# A nanobody against the basic face of ribosomal protein bS18

A phenylalanine set among lysines and arginines was the most distinctive residue of this site. It lay on a helix of small ribosomal subunit protein bS18 from a Candidatus Gottesmanbacteria bacterium, the target of a nanobody design.

Target sequence: MRRQYKQSRRPRIIKGRKCYFCENKTFPVYKEVDVLAKFVSERGKIIARLKTGVCNKHQSILTKEVKRARFMAILPYVVRASA

Starting nanobody: QVQLQESGGGLVQPGGSLRLSCAASGDLSSDSFMGWYRQAPGHQRELVAVKDSDGFEIYTESVKGRFTISRDNARKMVYLQMNSLKPEDTAVYYCNAAQEIDEGGYVRTEHYWGQGTQVTVSS

Modelled complex:
């Protein structure tokens, strides 16, 4: 079977996609739920940095802050990325 | 499974101090939250304090400056130092642990509870 029968658009990994937190000169904070929701899937999983462009430094912080936000959502309101 | 055992409750005069201890056994993850909730008769269970393994702490407003939460991650212990106790602190105090569970691609938080220890602040 040959791939070249049909030339489809190849998914592009967007190199140089700018980190949201670097660009806005900010960092992930568990209270900023609307911001965190940009980086969490419908199922509550943190979106890979290759898709979002978040740098290593901010991805590490993002991971911790998302877990804190999930915890706090149980303590009067559940805040889900997809809700 | 995670099991939690509290100790340290009792009867104390206003202005007094107590220290609650809680030991966890079982498969509690290293990135868990541990903390304390309390429930007075006729009231809903409320958060008192919580701490994650990286030093993140939250206290309910009424206990700030009076209560201090601490953890011994290696021994899976959480403590609540309660100073300047007031009659309104009277409640059953429950140890809590929480960790994330990924089931079927959905993330949820699972909570584990101790049996509770009574704290009574009365003259």
């Amino acid at each position: 079977m040959r791939r070249q029968y049909k030339q489809s658009r190849r998914p592009r990994i967007i190199k140089g996609r700018k980190c949201y937190f670097c660009e806005n000169k900010t960092f992930p904070v568990y209270k900023e739920v609307d911001v965190l929701a940009k980086f969490v899937s419908e199922r509550g999983k943190i979106i890979a940095r290759l898709k979002t462009g978040v740098c290593n430094k901010h991805q590490s912080i993002l991971t911790k802050e998302v877990k804190r936000a999930r915890f706090m959502a149980i303590l009067p309101y559940v805040v889900r990325a997809s809700a | 499974q995670v099991q939690l055992q509290e100790s340290g409750g009792g009867l104390v005069q206003p202005g007094g101090s107590l220290r609650l201890s809680c030991a966890a056994s079982g498969d509690l993850s290293s990135d868990s939250f541990m903390g304390w909730y309390r429930q007075a008769p006729g009231h809903q269970r409320e958060l008192v304090a919580v701490k994650d393994s990286d030093g993140f702490e939250i206290y309910t407003e009424s206990v700030k400056g009076r209560f201090t939460i601490s953890r011994d991650n290696a021994r899976k212990m959480v403590y609540l130092q309660m100073n300047s106790l007031k009659p309104e602190d009277t409640a059953v105090y429950y140890c809590n642990a929480a960790q994330e569970i990924d089931e079927g691609g959905y993330v949820r938080t699972e909570h584990y509870w101790g049996q509770g220890t009574q704290v009574t602040v009365s003259s």

All structures were computed, as was every judgment of whether a change strengthened, weakened or preserved binding; nothing was measured. Numbering is sequential along each chain, with no antibody scheme applied.

At the start, the binder's Phe33, Val50 and Ala98 gathered around that phenylalanine, the target's Phe71, while acidic residues from all three CDR loops met the positive charges nearby. Each mutant was made from, and compared with, the best design so far, called the parent.

## The CDR2 turn and the tip of CDR3

As I read the prediction, changing the binder's aspartate 52 to phenylalanine was a loss for binding. Asp52 had formed a salt bridge with the target's Arg68, and the mutant could not be placed reliably on the target. An uncharged ring cannot replace that bridge, and its bulk may also have been unwelcome.

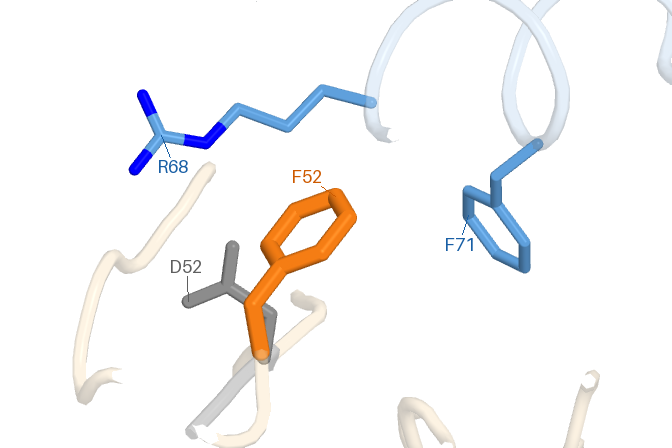
Aspartate 52 to phenylalanine near the target's Arg68 and Phe71, with the old side chain gray, the new one orange and target residues blue. Only one of the repeated predictions is pictured each time, with dashes for its possible hydrogen bonds; a bond that most other predictions lack is treated as absent in the text.

With aspartate 54 to glutamate, glycine 55 to serine and glycine 105 to glutamate included, the binder was predicted to outbind the parent. The longer Glu54 kept its packing and salt bridge with the target's Lys64 and also reached Arg68. Ser55 only grazed Arg68, and Glu105 the target's Arg43 and Lys45. The pose shifted, bringing the binder's Phe56 against target Met72 and its Gly104 backbone into a hydrogen bond with Lys45. Extra acid plausibly suited this basic surface, though no single change could be credited. This mutant became the parent.

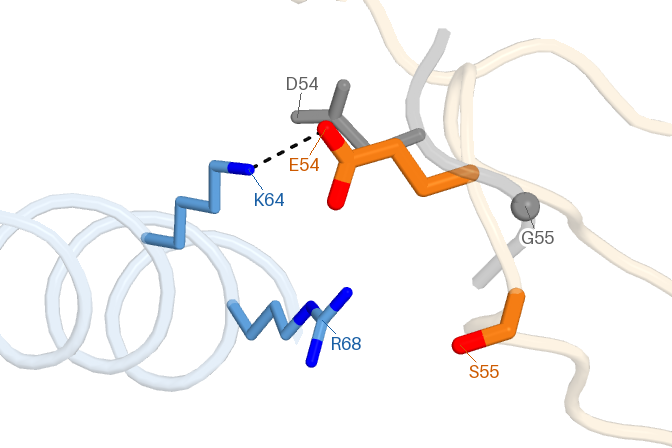
Aspartate 54 to glutamate and glycine 55 to serine, with the target's Lys64 and Arg68.

Where glycine 104 to isoleucine and histidine 111 to tyrosine were made together, predicted affinity climbed. His111 had only skirted the target's Phe71, Val79 and Arg80, whereas Tyr111 settled against its hydrophobic Ile74 and Val78. Ile104 kept the backbone hydrogen bond to target Lys45, and the binder's Glu103 added another. Better packing or a stiffer loop may have helped. Both changes were carried forward.

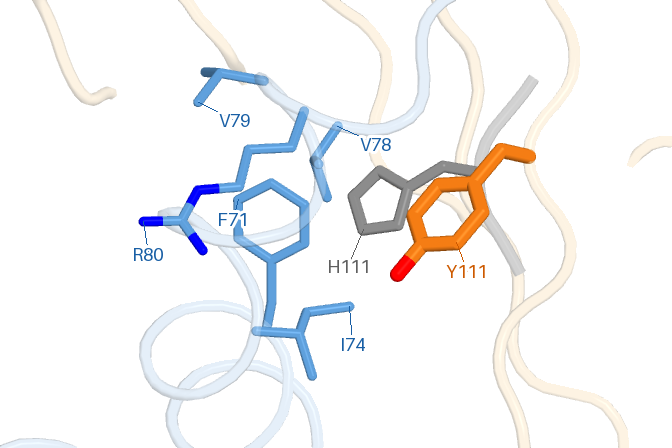
Histidine 111 to tyrosine among the target's Phe71, Ile74, Val78, Val79 and Arg80.

Changing aspartate 52 to glutamate, glutamate 54 to aspartate and tyrosine 106 to tryptophan within the binding region disfavored binding in the model. Both acids still bridged to the target's Arg68, but the shorter Asp54 lost Lys64, and Trp106 stayed as peripheral as the tyrosine had been. The binder's Phe56 left target Met72, although its Tyr37 gained Leu75. Since the charges were unchanged, side-chain reach may have mattered.

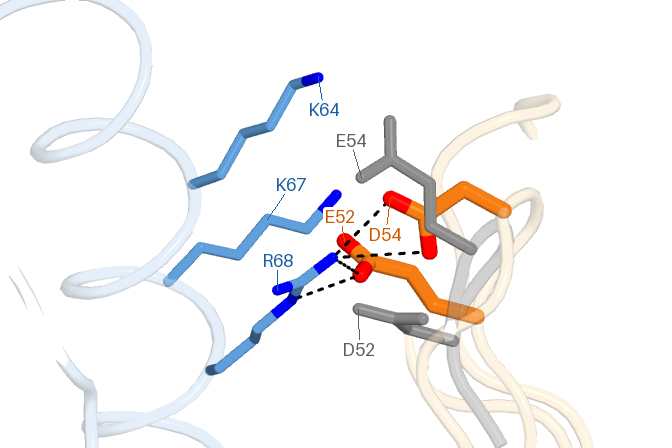
Glutamate 54 to aspartate and aspartate 52 to glutamate, with the target's Lys64, Lys67 and Arg68.

To my eye, glutamate 105 to isoleucine with tyrosine 106 to aspartate was a non-event for predicted binding. In this parent, Glu105 had a salt bridge and a backbone hydrogen bond with the target's Arg43; Ile105 simply lay against that arginine. Asp106 remained at the margin, and the binder's Val107 lost its packing on target Lys45. The bridge seemed dispensable, perhaps because the loop kept its net charge. The parent was retained.

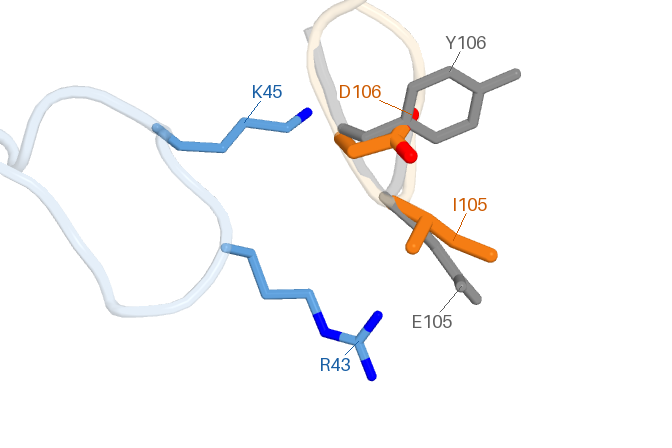
Glutamate 105 to isoleucine and tyrosine 106 to aspartate, beside the target's Arg43 and Lys45.

## The central helix and its flanks

As long as it carried phenylalanine 33 to leucine, aspartate 102 to glutamate and glutamate 105 to glycine, the binder was expected to fall far short of the parent. Phe33 had rested on the target's Lys67, Arg68 and Phe71, while Asp102 and Glu105 had paired with its Lys45 and Arg43. No dependable pose emerged, and this mutant alone could not show which change was responsible.

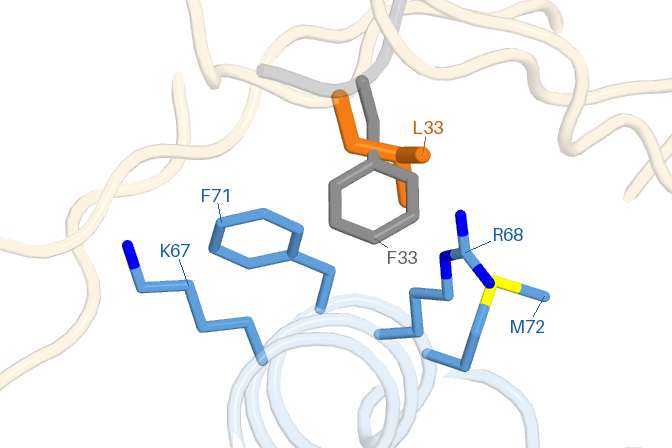
Phenylalanine 33 to leucine, with the target's Lys67, Arg68, Phe71 and Met72.

Where phenylalanine 56 was changed to leucine, modelled affinity was preserved. Leu56 still packed against the target's Tyr30 and Arg68 but no longer against Met72. Elsewhere, the binder's Ser55 hydrogen-bonded to Arg68, and its Ile58 and Tyr111 reached target Leu75 and Ala81, respectively. A nonpolar side chain without a ring apparently sufficed, but the parent kept Phe56.

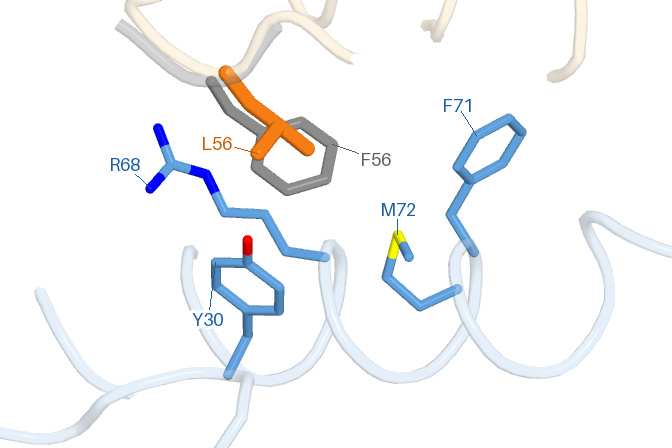
Phenylalanine 56 to leucine, with the target's Tyr30, Arg68, Phe71 and Met72.

Changing tyrosine 111 to asparagine had a neutral influence on computed binding. The small, polar Asn111 gave up the tyrosine's packing on the target's Ile74 and Val78 and found no lasting partner. That packing therefore seemed to contribute little overall. The change was not kept.

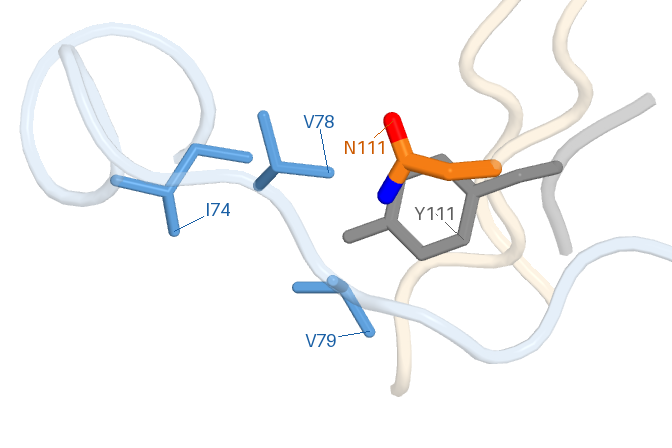
Tyrosine 111 to asparagine near the target's Ile74, Val78 and Val79.

The way I saw it, valine 50 to tyrosine with aspartate 102 to tyrosine was a heavy loss for predicted binding. Val50 had touched the target's Phe71, and Asp102 had packed and bridged with its Lys45. The mutant's placement was uncertain. Crowding at Phe71, loss of the charge pair, or both could have been the cause.

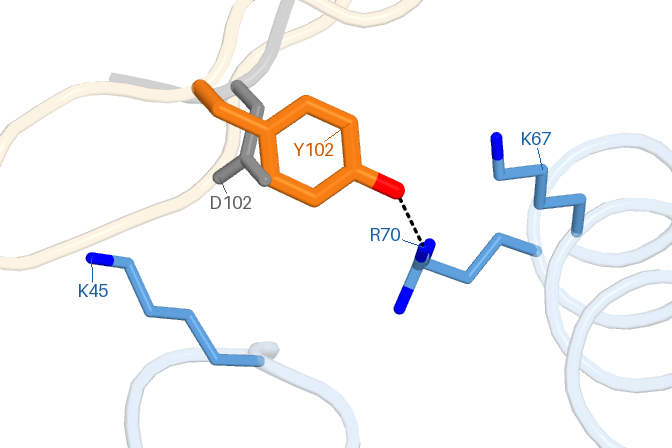
Aspartate 102 to tyrosine, with the target's Lys45, Lys67 and Arg70.

With phenylalanine 33 to glutamate, glutamate 100 to tryptophan and valine 107 to tyrosine in place, the binder was predicted to underperform the parent badly. Glu100 had lain along the target's Lys67 and Arg70, bridging to the latter, and Val107 had packed on its Lys45 and Arg70. The model found no convincing arrangement for the mutant. The changes put a charge beside target Phe71, removed a salt bridge and added bulk, any of which might have hurt.

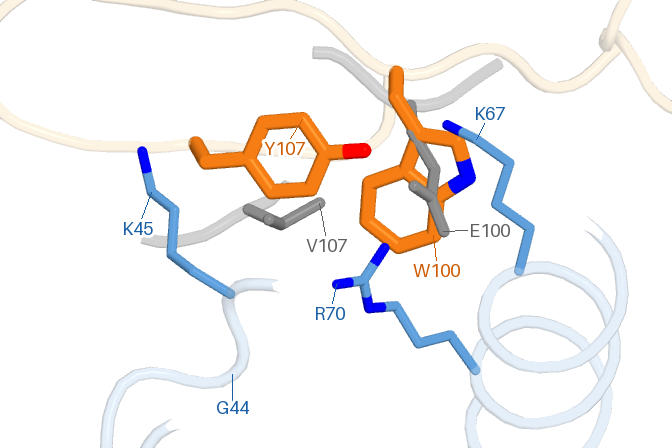
Valine 107 to tyrosine and glutamate 100 to tryptophan, laid onto the parent's pose near the target's Gly44, Lys45, Lys67 and Arg70.

Where phenylalanine 56 became glutamine, predicted affinity fell steeply. The ring had nestled against the target's Tyr30, Arg68 and Met72, and the mutant had no trustworthy pose. Because leucine had been tolerated, the likely problem was a polar amide in a spot that favored hydrocarbon.

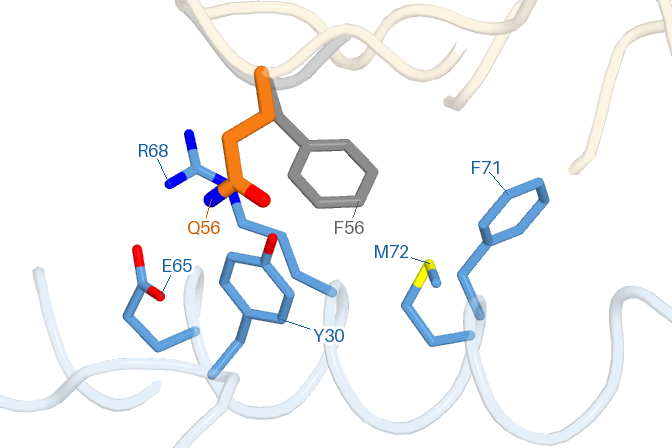
Phenylalanine 56 to glutamine, overlaid on the parent's pose with the target's Tyr30, Glu65, Arg68, Phe71 and Met72.

Introducing phenylalanine 33 to tyrosine, tyrosine 106 to leucine and threonine 109 to serine strongly disfavored modelled binding. Tyr33 hydrogen-bonded to the target's Arg68 and still packed on it and Phe71, but lost Lys67. Ser109, lacking threonine's methyl group, loosened its contact with target Ile74, and Leu106 only brushed Lys45. The binder's Glu54 also stopped packing on target Lys64. The new hydrogen bond apparently did not repay these scattered losses.

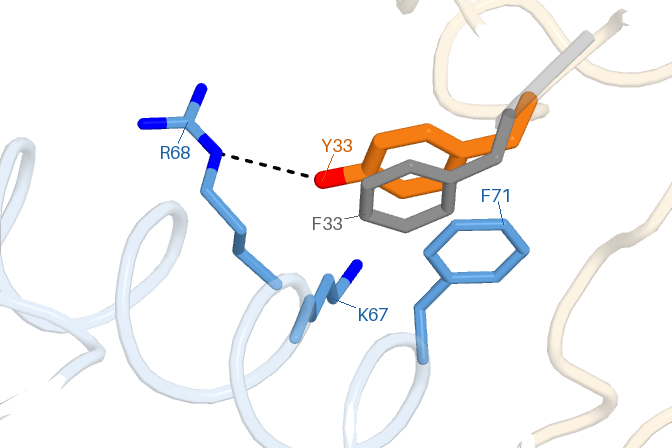
Phenylalanine 33 to tyrosine, with the target's Lys67, Arg68 and Phe71.

On my reading, phenylalanine 33 to leucine alone was a severe loss for predicted binding. Without the ring against the target's Lys67, Arg68 and Phe71, the binder could not be docked with confidence. This change was enough to account for the earlier triple mutant that contained it. Hydrophobicity alone seemed insufficient here, perhaps because a broad, flat ring fits better against Phe71 and the long basic side chains.

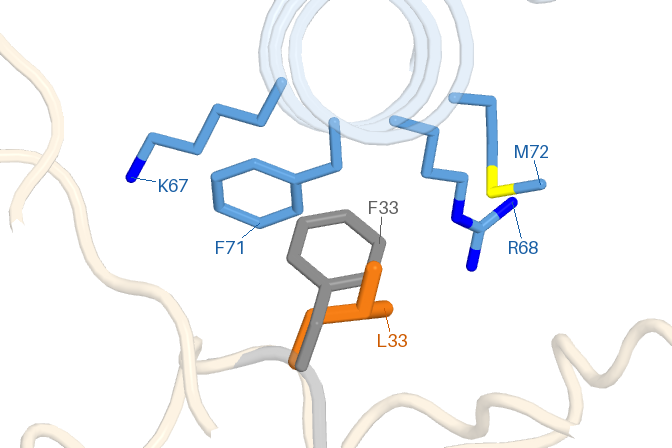
Phenylalanine 33 to leucine as a single change, beside the target's Lys67, Arg68, Phe71 and Met72.

## The C-terminal stretch and the helix face

As long as tyrosine 111 to leucine was included, the binder was expected to outbind the parent. Leu111 kept contact with the target's Val78 but not Ile74. In the binder's framework, Tyr37 gained packing on target Leu75, and Arg45 hydrogen-bonded to the backbone of target Ala81, while binder Val107 lost target Lys45. Leucine may have let the framework settle closer while retaining a nonpolar contact that asparagine lacked. This mutant became the parent.

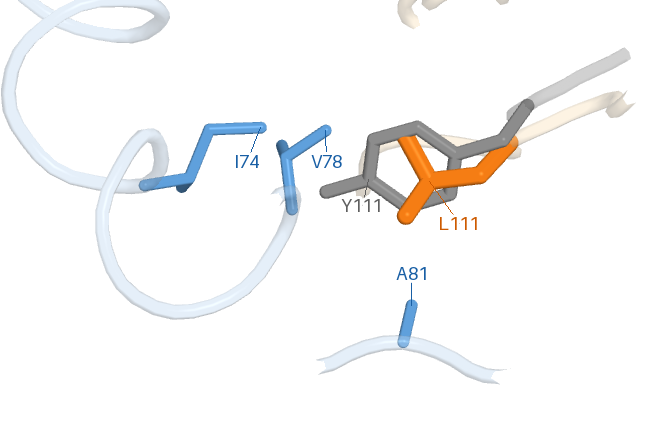
Tyrosine 111 to leucine, with the target's Ile74, Val78 and Ala81.

Where phenylalanine 56 to aspartate and tyrosine 106 to tryptophan were combined, computed affinity dropped sharply. Phe56 had packed on the target's Tyr30, Arg68 and Met72, whereas Tyr106 had hardly met the target. No reliable pose was found. Given the glutamine result, Asp56 was the likelier cause, though it was not tested alone.

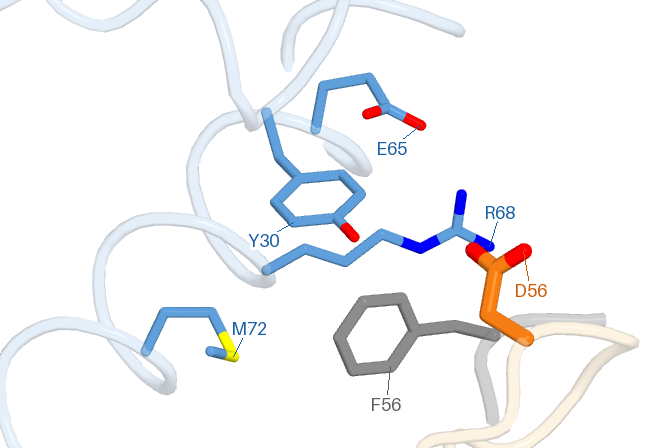
Phenylalanine 56 to aspartate, laid onto the parent's pose with the target's Tyr30, Glu65, Arg68 and Met72.

Changing phenylalanine 33 to tyrosine by itself disfavored predicted binding. Tyr33 again gained a hydrogen bond to the target's Arg68 and kept Phe71, but left Lys67. The hydroxyl may have displaced the ring. The setback was milder than with leucine, consistent with a preference for an unsubstituted aromatic ring.

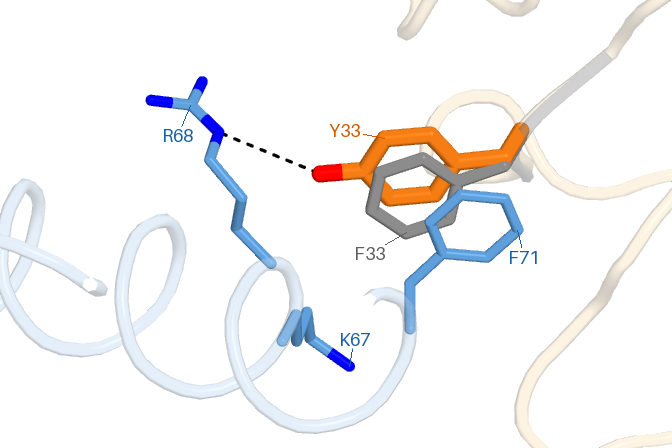
Phenylalanine 33 to tyrosine as a single change, with the target's Lys67, Arg68 and Phe71.

As I saw it, aspartate 31 to serine, valine 107 to asparagine and threonine 109 to asparagine together were a large loss for modelled binding. Ser31 gave up the salt bridge to the target's Lys67, and Asn107 the packing on its Arg70, although Asn109 still touched Ile74. The pose moved: binder Phe33 lost Lys67, and binder Tyr37 traded the target's Leu75 and Val78 for Pro76 and Tyr77. Losing holds on the helix may have let the binder slide.

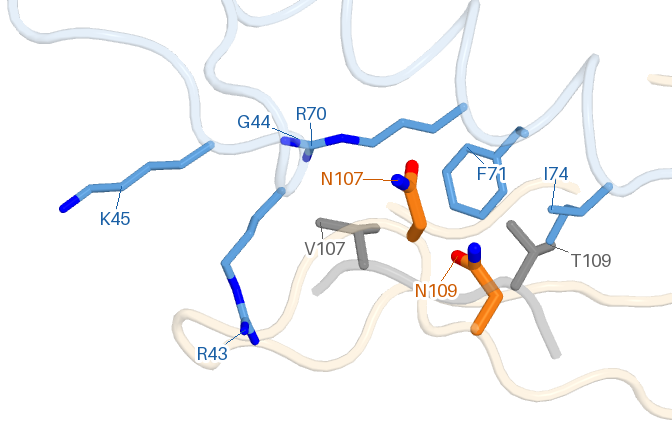
Valine 107 to asparagine and threonine 109 to asparagine, with the target's Arg43, Lys45, Arg70, Phe71 and Ile74.

With serine 55 changed to methionine, the binder was predicted to track the parent closely. Both side chains merely skimmed the target's Arg68, suggesting an exposed, tolerant position. The binder's Glu54 regained a salt bridge to Arg68 without evident benefit, and Ser55 stayed.

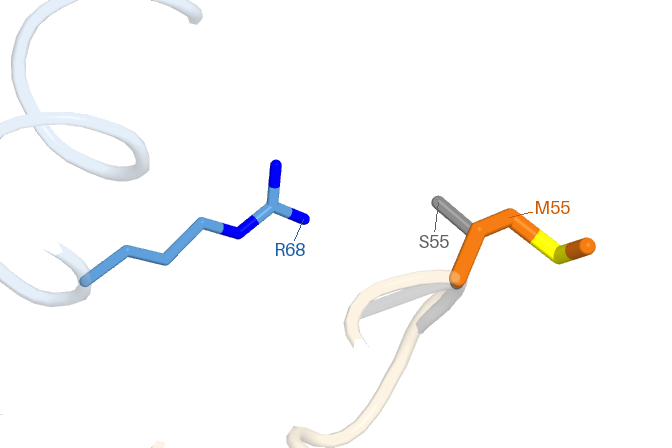
Serine 55 to methionine beside the target's Arg68.

## What the target wants

The best design was the mutant that introduced Leu111, which also carried Glu54, Ser55, Ile104 and Glu105. It was predicted to bind far better than the start, with moderate confidence in its interface.

Final nanobody: QVQLQESGGGLVQPGGSLRLSCAASGDLSSDSFMGWYRQAPGHQRELVAVKDSESFEIYTESVKGRFTISRDNARKMVYLQMNSLKPEDTAVYYCNAAQEIDEIEYVRTELYWGQGTQVTVSS

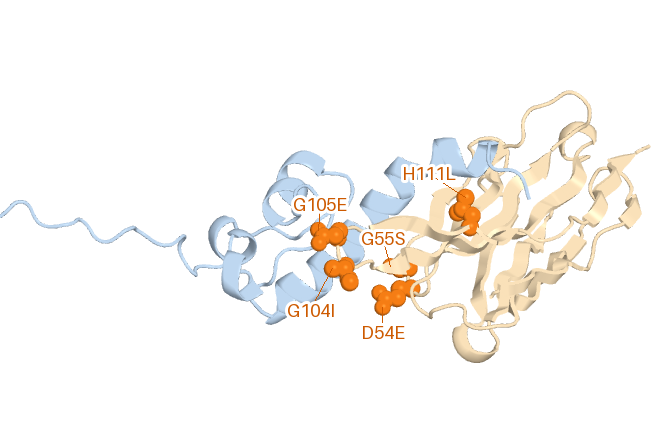
The final complex, with the target pale blue, the binder pale orange and side chains that differ from the start as orange spheres.

The predictions favored a nonpolar center ringed by acids. The clearest preferences were the binder's Phe33 against the target's Lys67, Arg68 and Phe71, and a hydrophobic residue, phenylalanine or leucine, at binder position 56 against target Tyr30 and Arg68.

Around these, the favored design paired binder Asp52 with target Arg68, Glu54 with Lys64, Asp31 with Lys67, Glu100 with Lys67 and Arg70, and Asp102 with Lys45. Of those acids, only Asp52 was changed in isolation, so the case for the others was weaker. Toward the target's C-terminus, leucine was the preferred residue at binder position 111, joining framework Tyr37 and Trp113 on target Val78. Binder positions 55, 105 and 106 appeared more forgiving.

The predictions argued against replacing Phe33, even conservatively, against polar residues at position 56, and against trading the acids along the helix for bulky rings. They gave no consistent reward for an extra hydrogen bond or salt bridge, least of all when central packing was lost with it.